Biochemist: Our target is a YlxR domain-containing protein from Mycoplasmatota, or possibly one domain of it: MNEKNKIPYTRKCIITNEIVNHELLIRFDYNKSKNEVNLDLDRTLKGRGCYMLLNVENWTKAKKTKALNRAFRTNVSKETYDKIDKIIQEVLNEQEKYKN

The starting binder is a nanobody, numbered sequentially rather than by an antibody scheme: EVQLVESGGGLVQPGGSLRLSCAASGVTSFNYVMGWFRQAPGKGREFVATHAYVYRRGRTNYADSVKGRFTISRDNAGNSVYLQMNSLRAEDTAVYYCLFEAIEGTGAPEENEYWGQGTQVTVSS

In silico complex, binder last:
């Protein structure tokens, strides 16, 4: 109770189940009317969200276990995972550039 | 380790303005949140404002009680955040604490959360 009042909003990482300030998580968006799942880097999409701590291990596990299917209770196609993966790999590569 | 240096508190009349600063050093995280919480006498620490810089995107959040009066900003070159407080009221009187929070896939959340020593803001006639 008291720790949540210090942080405006927390969310569970869908891989690790850790409760984290949602601002530190990557957001995925599910648009139910179009049955579309997208990566929401800019936090502009209006659908149902789920959240993950982004690192190589967590994204690899998310793909292997179809975590988005489970989180949104819908079938998420391989094509959708591949599209999101391409963007996520770009984000992860940018993080590597800041490591010595 | 992260170290936080706060400044800018003081005594001000109702309707006045103050600008708080928090400089973070020792930051090695790519994704982090900085912000401000406050604690009035006899009360718990309450959220005021945050600036998140995560996946190269900046976002701000405010407590409802300060929206429109307070503005959080970050300098472009460093890990400093500022809280511009306008139209101050007696109920804004509190010790204001800077927060830095980051998670890089290791450690418990409390090991990635850093607080400043606090700066007193007093709004009185």
């Amino acid at each position: 109770m008291n720790e949540k009042n210090k942080i405006p909003y927390t969310r569970k990482c869908i891989i690790t189940n850790e409760i984290v300030n949602h601002e530190l998580l990557i957001r995925f968006d599910y648009n139910k009317s179009k049955n579309e799942v997208n990566l929401d880097l800019d936090r502009t999409l209006k659908g149902r969200g789920c959240y993950m701590l982004l690192n190589v291990e967590n994204w690899t596990k998310a793909k292997k276990t179809k975590a988005l299917n489970r989180a949104f209770r819908t079938n998420v196609s391989k094509e959708t995972y591949d599209k999101i993966d391409k963007i996520i790999q770009e984000v992860l590569n940018e993080q590597e550039k800041y490591k010595n | 380790e992260v170290q936080l240096v706060e400044s800018g508190g003081g005594l001000v009349q109702p309707g006045g303005s103050l600008r708080l600063s928090c400089a973070a050093s020792g930051v090695t995280s790519f994704n982090y949140v900085m912000g401000w919480f406050r604690q009035a006498p006899g009360k718990g620490r309450e959220f005021v404002a945050t600036h998140a810089y995560v996946y190269r995107r900046g976002r701000t959040n405010y407590a409802d009680s300060v929206k429109g009066r307070f503005t959080i900003s970050r300098d472009n070159a460093g890990n400093s955040v500022y809280l511009q407080m306008n139209s101050l009221r007696a109920e804004d009187t509190a010790v204001y604490y800077c927060l830095f929070e980051a998670i890089e896939g290791t450690g418990a959340p409390e090991e990635n959360e850093y607080w400043g020593q606090g700066t007193q803001v007093t709004v009185s006639s």

Where does it sit?

Structural biologist: Over target Glu23 and Leu24, reaching the N-terminal loop, the Asp42 loop and the C-terminal helix. Every structure and binding outcome here is computed, not measured. Each candidate is compared with the parent sequence, the best binder so far.

Biochemist: What does p.Ile103Leu + p.Glu110Asp do in CDR3?

Structural biologist: Computed binding goes down. In the parent, Ile103 rests against target Val20, Leu24 and Leu53, while Glu110 has no lasting partner. The candidate cannot be placed reliably, so the cause is unclear.

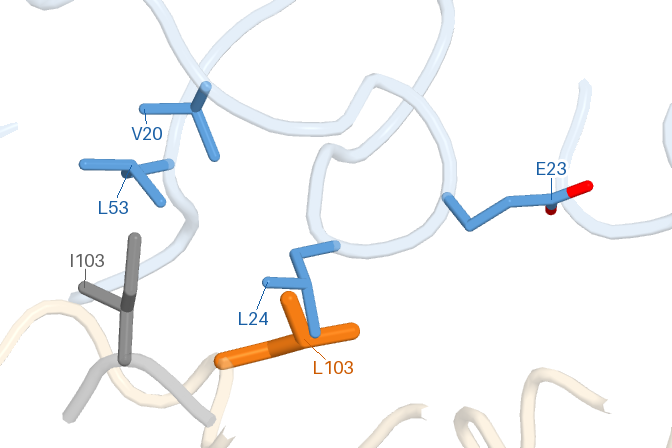
The p.Ile103Leu substitution overlaid on the parent pose near target Val20, Leu24 and Leu53, with the old side chain gray, the new orange and target residues blue. In every panel, a dashed line is a polar contact in that particular model; only those that persist from model to model count as bonds in the text.

Biochemist: And p.Arg57Asn + p.Arg59Gln + p.Glu101Asn + p.Ala102Leu, across CDR2 and CDR3?

Structural biologist: Predicted affinity is much lower, with no dependable pose. Binder Arg57 and Arg59 form salt bridges with target Asp42 and Glu23, respectively. Neutral amides cannot supply that charge, which may contribute.

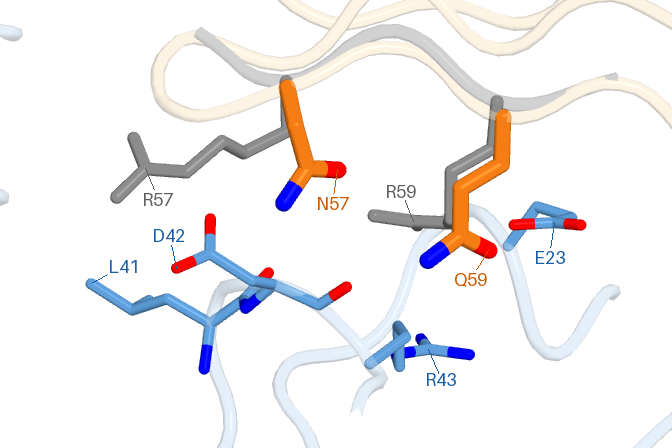
The p.Arg57Asn + p.Arg59Gln substitutions overlaid near target Glu23, Asp42 and Arg43.

Biochemist: What about p.Val33Ile + p.Val54Leu + p.Tyr55Asn + p.Ala102Gly, spanning all three CDRs?

Structural biologist: The modelled interaction gets weaker, and its geometry is uncertain. The parent's Tyr55 lies against target Leu25, Ile26, Leu54 and Val91 and hydrogen-bonds to that Leu54 backbone. Asparagine is probably too small and polar to replace it.

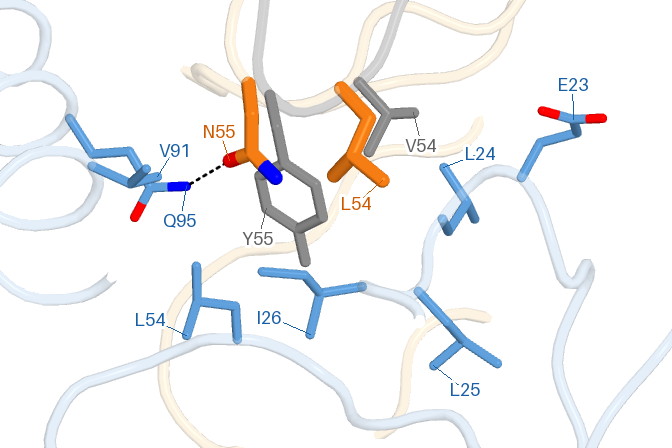
The p.Val54Leu + p.Tyr55Asn substitutions with target Leu24, Ile26, Leu54 and Val91.

Biochemist: How does p.Asn31Gly + p.Ala52Met + p.Leu99Ile + p.Ile103Leu fare?

Structural biologist: It is a predicted loss, again without a trustworthy pose. Glycine cannot make the side-chain hydrogen bond from CDR1 Asn31 to target Gln95, and methionine might crowd target Glu23 where CDR2 Ala52 fits.

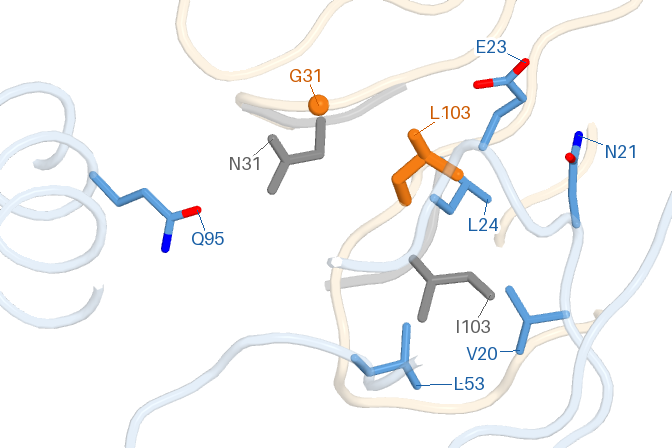
The p.Asn31Gly + p.Ile103Leu substitutions overlaid near target Leu24, Leu53 and Gln95.

Biochemist: And p.Val54Thr + p.Glu101Ser?

Structural biologist: Computed binding is essentially unchanged, so the parent stays. Valine-sized Thr54 keeps contact with target Leu24 and adds a hydrogen bond to the Glu23 backbone. Ser101 loses glutamate's hydrogen bond to target Asn21, so the effects may cancel.

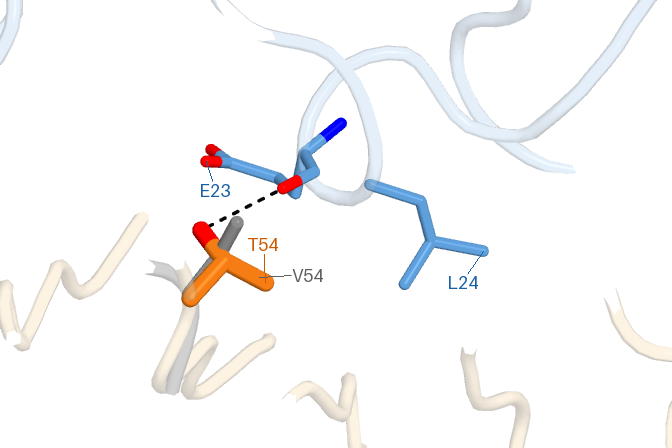
The p.Val54Thr substitution beside target Glu23 and Leu24.

Biochemist: What of p.Phe30Asn + p.Arg57Glu + p.Arg59Ser + p.Glu101Lys?

Structural biologist: A large predicted loss, with no reliable placement. Both CDR2 arginines go, and Glu57 would probably repel target Asp42. CDR1 also gives up the Phe30 ring that covers target Gln95, Tyr98 and Lys99.

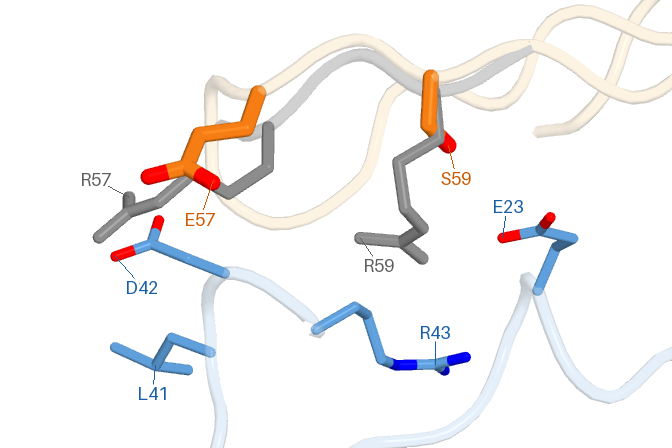
The p.Arg57Glu + p.Arg59Ser substitutions overlaid near target Glu23 and Asp42.

Biochemist: Then p.Phe30Arg + p.Asn31Asp + p.Ile103Leu + p.Asn112Tyr, in CDR1 and CDR3?

Structural biologist: Predicted affinity is higher, and this becomes the parent sequence. Arg30 both contacts and hydrogen-bonds to target Tyr98, while Asp31 preserves the bond to Gln95. Leu103 retains only target Leu53, and Tyr112 finds no steady partner. Binder Arg56 also gains a salt bridge with target Glu90. Polar pairing along that helix may help, but no substitution is isolated.

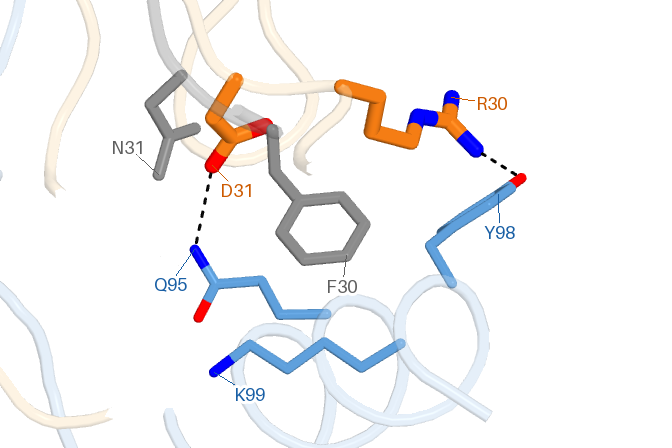
The p.Phe30Arg + p.Asn31Asp substitutions beside target Gln95, Tyr98 and Lys99.

Biochemist: What follows from p.Ala52Gly + p.Arg59Lys + p.Glu101Ile + p.Glu111Met?

Structural biologist: Computed binding falls sharply, and no convincing pose emerges. Isoleucine cannot keep Glu101's hydrogen bond to target Asn21. Lysine keeps the charge at 59 but may not match arginine's reach toward target Glu23.

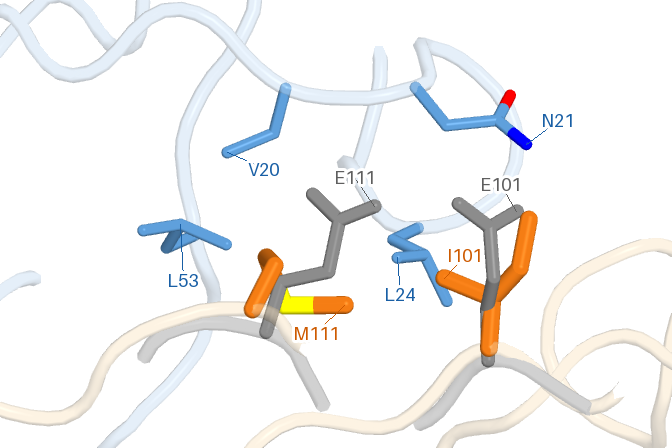
The p.Glu101Ile + p.Glu111Met substitutions overlaid near target Val20, Asn21 and Leu24.

Biochemist: And p.Arg57Leu + p.Gly107Val?

Structural biologist: That pair is predicted to weaken binding. Leu57 still touches target Leu41 and Asp42 but forms no salt bridge, and binder Arg56 loses its own with target Glu90. Val107 in CDR3 only grazes the target, so lost charge pairing is the likelier explanation.

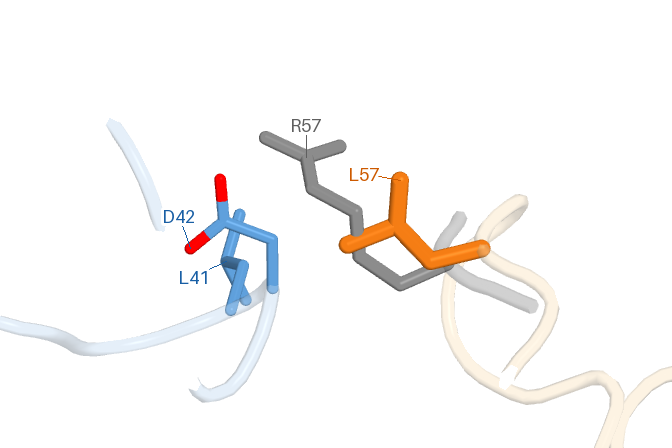
The p.Arg57Leu substitution beside target Leu41 and Asp42.

Biochemist: What about p.Thr106Val + p.Pro109Gly in CDR3?

Structural biologist: The modelled interaction gets stronger, and both carry forward. Val106 meets target Leu53, where threonine had no steady contact; swapping a hydroxyl for a methyl suits a nonpolar surface. Gly109 has no lasting contact but may free the loop, since the binder's Gly107 backbone now hydrogen-bonds to target Glu18 and Tyr112 reaches target Leu24.

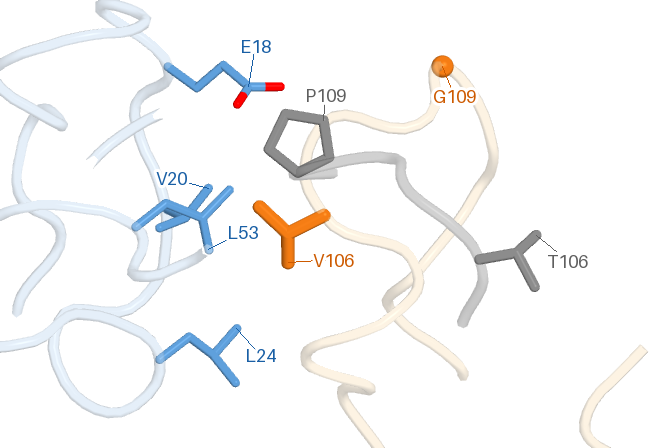
The p.Thr106Val + p.Pro109Gly substitutions near target Glu18, Leu24 and Leu53, with the parent overlaid on the new pose.

Biochemist: How about p.Arg30Val + p.Val33Thr + p.Tyr55Ala + p.Tyr112Arg?

Structural biologist: Predicted affinity drops steeply, leaving the pose unresolved. Alanine would leave Tyr55's hydrophobic site largely empty. The other substitutions remove Arg30's salt bridge with target Glu94 and put more polar groups beside target Leu24, so the blame may be shared.

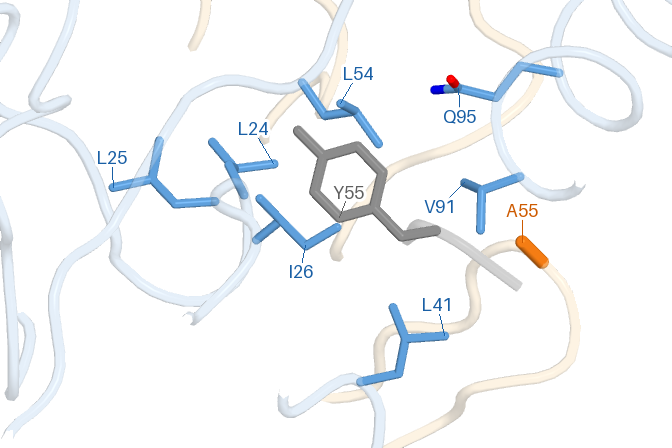
The p.Tyr55Ala substitution overlaid near target Leu25, Ile26, Leu54 and Val91.

Biochemist: And p.Ala102Ser + p.Glu110Asp?

Structural biologist: Computed binding goes far down. Neither CDR3 position holds a steady contact before or after, so direct contacts do not explain it. Elsewhere, binder Arg56 loses target Glu90, and hydrogen bonds from binder Arg59 and Gly107 disappear, suggesting an indirect effect.

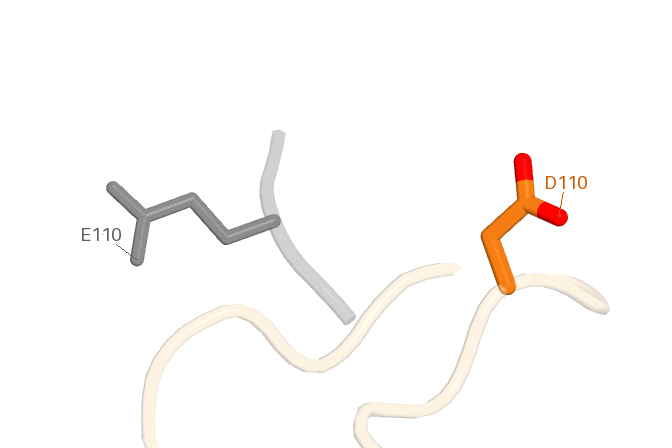
The p.Glu110Asp substitution, with the parent overlaid on the new pose and no target residue close enough to draw.

Biochemist: What does p.Val33Ala + p.Val54Ile + p.Arg59Asp + p.Leu103Val give?

Structural biologist: A much weaker modelled interaction, with no credible pose. Asp59 would face target Glu23 with a like charge. The other three positions all touch target Leu24 in the parent, so that packing may suffer too.

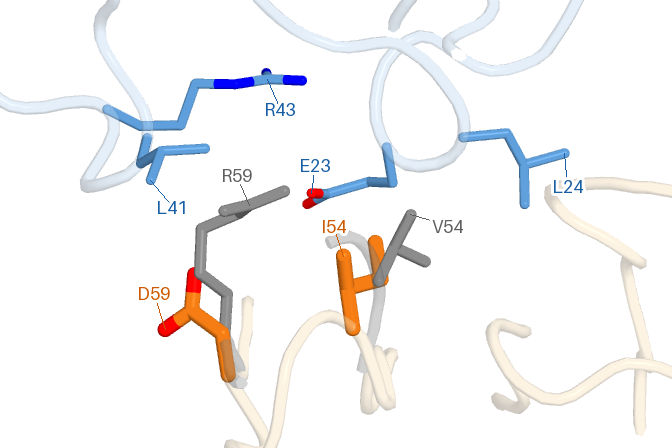
The p.Val54Ile + p.Arg59Asp substitutions overlaid near target Glu23, Leu24 and Arg43.

Biochemist: And p.Val54Leu + p.Tyr55Phe + p.Arg59Leu + p.Glu113Lys?

Structural biologist: The predicted loss is large. Phe55 keeps target Ile26, Leu54 and Val91 but, lacking the hydroxyl, loses tyrosine's hydrogen bonds to the target's Leu24 and Leu54 backbones. Leu59 forfeits the salt bridge with target Glu23. Nonpolar packing alone seems insufficient here.

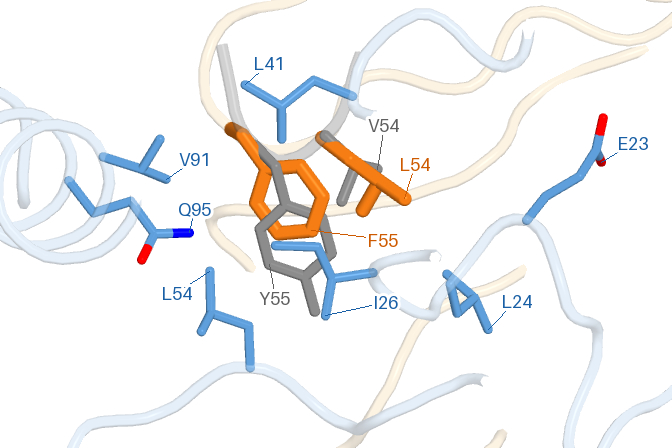
The p.Val54Leu + p.Tyr55Phe substitutions with target Leu24, Ile26, Leu54 and Val91.

Biochemist: What happens with p.Arg56Gly + p.Leu99Val + p.Ala102Ser + p.Glu110Asp?

Structural biologist: Computed binding goes up, making this the parent sequence. Gly56 abandons the salt bridge with target Glu90, and the pose shifts. Asp110 now forms a salt bridge with target Lys6 and a backbone-to-backbone hydrogen bond with Ile7. Ser102 and Val99 make little or no contact. Since the Ser102 and Asp110 pair alone is a large predicted loss, Gly56, Val99 or both apparently allow this arrangement.

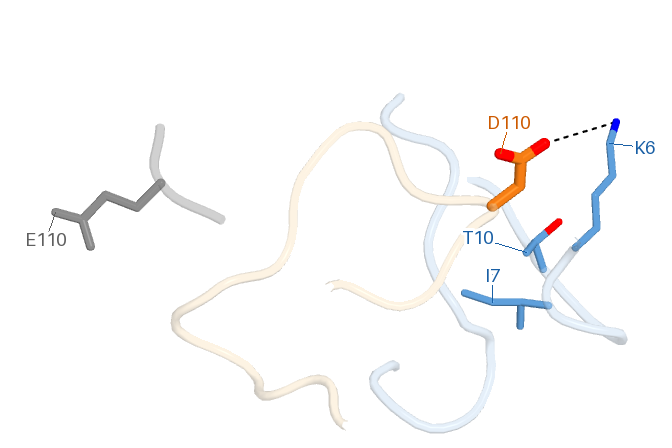
The p.Glu110Asp substitution near target Lys6, Ile7 and Thr10, with the parent overlaid on the new pose.

Biochemist: And p.Tyr55Trp + p.Leu103Ala + p.Val106Leu + p.Ala108Gly?

Structural biologist: Predicted affinity is far lower. Trp55 still finds nonpolar partners but loses both hydrogen bonds to the target backbone. Ala103 only brushes target Leu24, and Leu106 loses valine's hold on target Val20, Leu24 and Leu53. Fit seems to matter more than bulk.

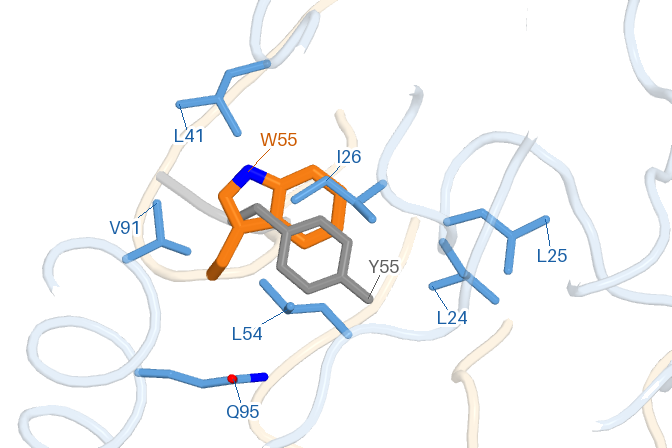
The p.Tyr55Trp substitution among target Leu25, Ile26, Leu41 and Val91.

Biochemist: What about p.Val54Leu + p.Ser102Thr?

Structural biologist: The modelled interaction weakens. Both positions keep their contact with target Leu24, marginal for 102, but binder Arg59 loses its salt bridge with target Glu23. The larger leucine may disturb that neighborhood, and new hydrogen bonds to Glu23 apparently do not compensate.

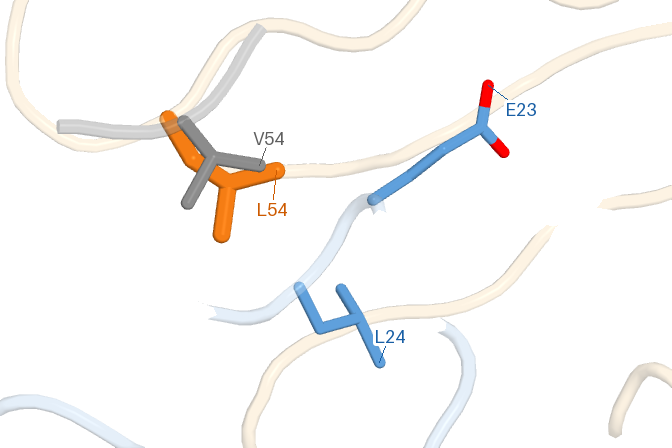
The p.Val54Leu substitution beside target Glu23 and Leu24.

Biochemist: And p.Arg30Asn + p.Glu101Asp + p.Gly107Leu + p.Gly109Gln?

Structural biologist: These are predicted to weaken binding greatly, although Asn30 keeps target Tyr98 and Asp101 gains a hydrogen bond to target Asn21. Binder Thr28 loses its backbone bond with target Asn100, and Val106 loses target Val20. Replacing two glycines may reshape CDR3, with the new side chains only skimming the target.

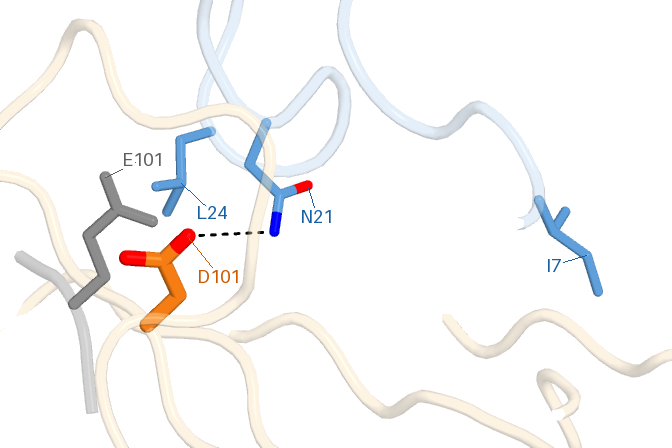
The p.Glu101Asp substitution near target Ile7, Asn21 and Leu24.

Biochemist: How does p.Ser102Ala + p.Val106Pro + p.Gly109Pro + p.Glu111Arg fare?

Structural biologist: Computed binding goes down. The pose shifts, Pro106 loses valine's hydrophobic contacts, and binder Asp110 loses its packing against target Lys6 and its backbone bond with Ile7. Two prolines may restrict CDR3 unfavorably.

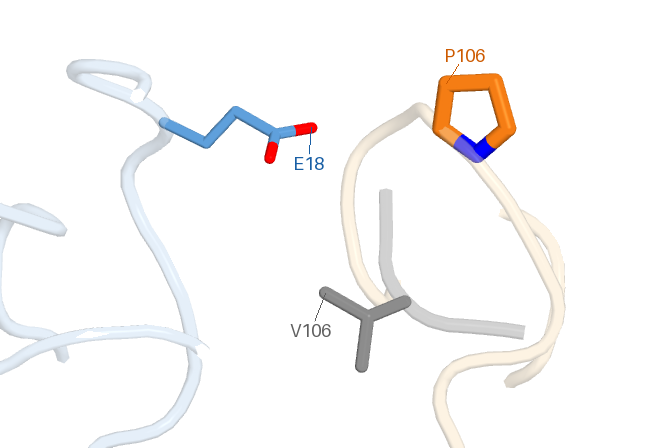
The p.Val106Pro substitution near target Glu18, with the parent overlaid on the new pose.

Biochemist: Which design is best overall?

Structural biologist: The one carrying p.Phe30Arg + p.Asn31Asp + p.Arg56Gly + p.Leu99Val + p.Ala102Ser + p.Ile103Leu + p.Thr106Val + p.Pro109Gly + p.Glu110Asp + p.Asn112Tyr. Its predicted affinity is far higher than the start's, though confidence in the interface is only moderate. Its sequence is: EVQLVESGGGLVQPGGSLRLSCAASGVTSRDYVMGWFRQAPGKGREFVATHAYVYGRGRTNYADSVKGRFTISRDNAGNSVYLQMNSLRAEDTAVYYCVFESLEGVGAGDEYEYWGQGTQVTVSS

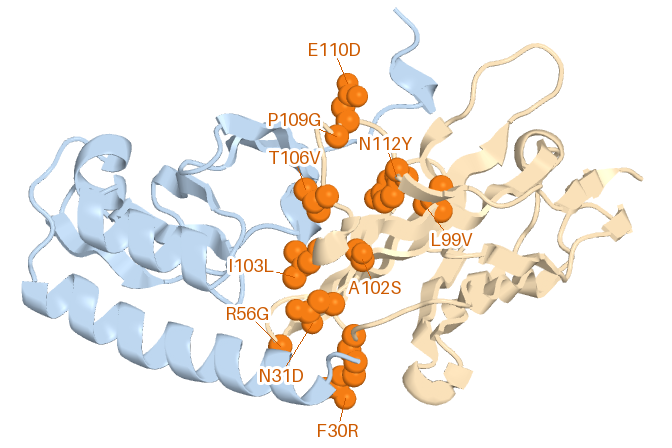
The final complex, with the target pale blue, the binder pale orange and side chains that differ from the start as orange spheres.

Biochemist: So what does this target want?

Structural biologist: The predictions favor tyrosine at binder position 55, combining hydrophobic packing with hydrogen bonds to the target backbone, and arginines at 57 and 59, facing target Asp42 and Glu23. Around target Leu24 they favor modest nonpolar side chains: Val33, Val54, Leu103 and Val106, with threonine apparently tolerated at 54. At the edges, binder Arg30 and Asp31 meet target Tyr98 and Gln95, while Asp110 pairs with target Lys6 once Gly56 and Val99 are present.

They disfavor replacing Tyr55 or either CDR2 arginine, enlarging position 54, and giving up the CDR3 glycines at 107 and 109. Every candidate combines substitutions, so these preferences remain inferences.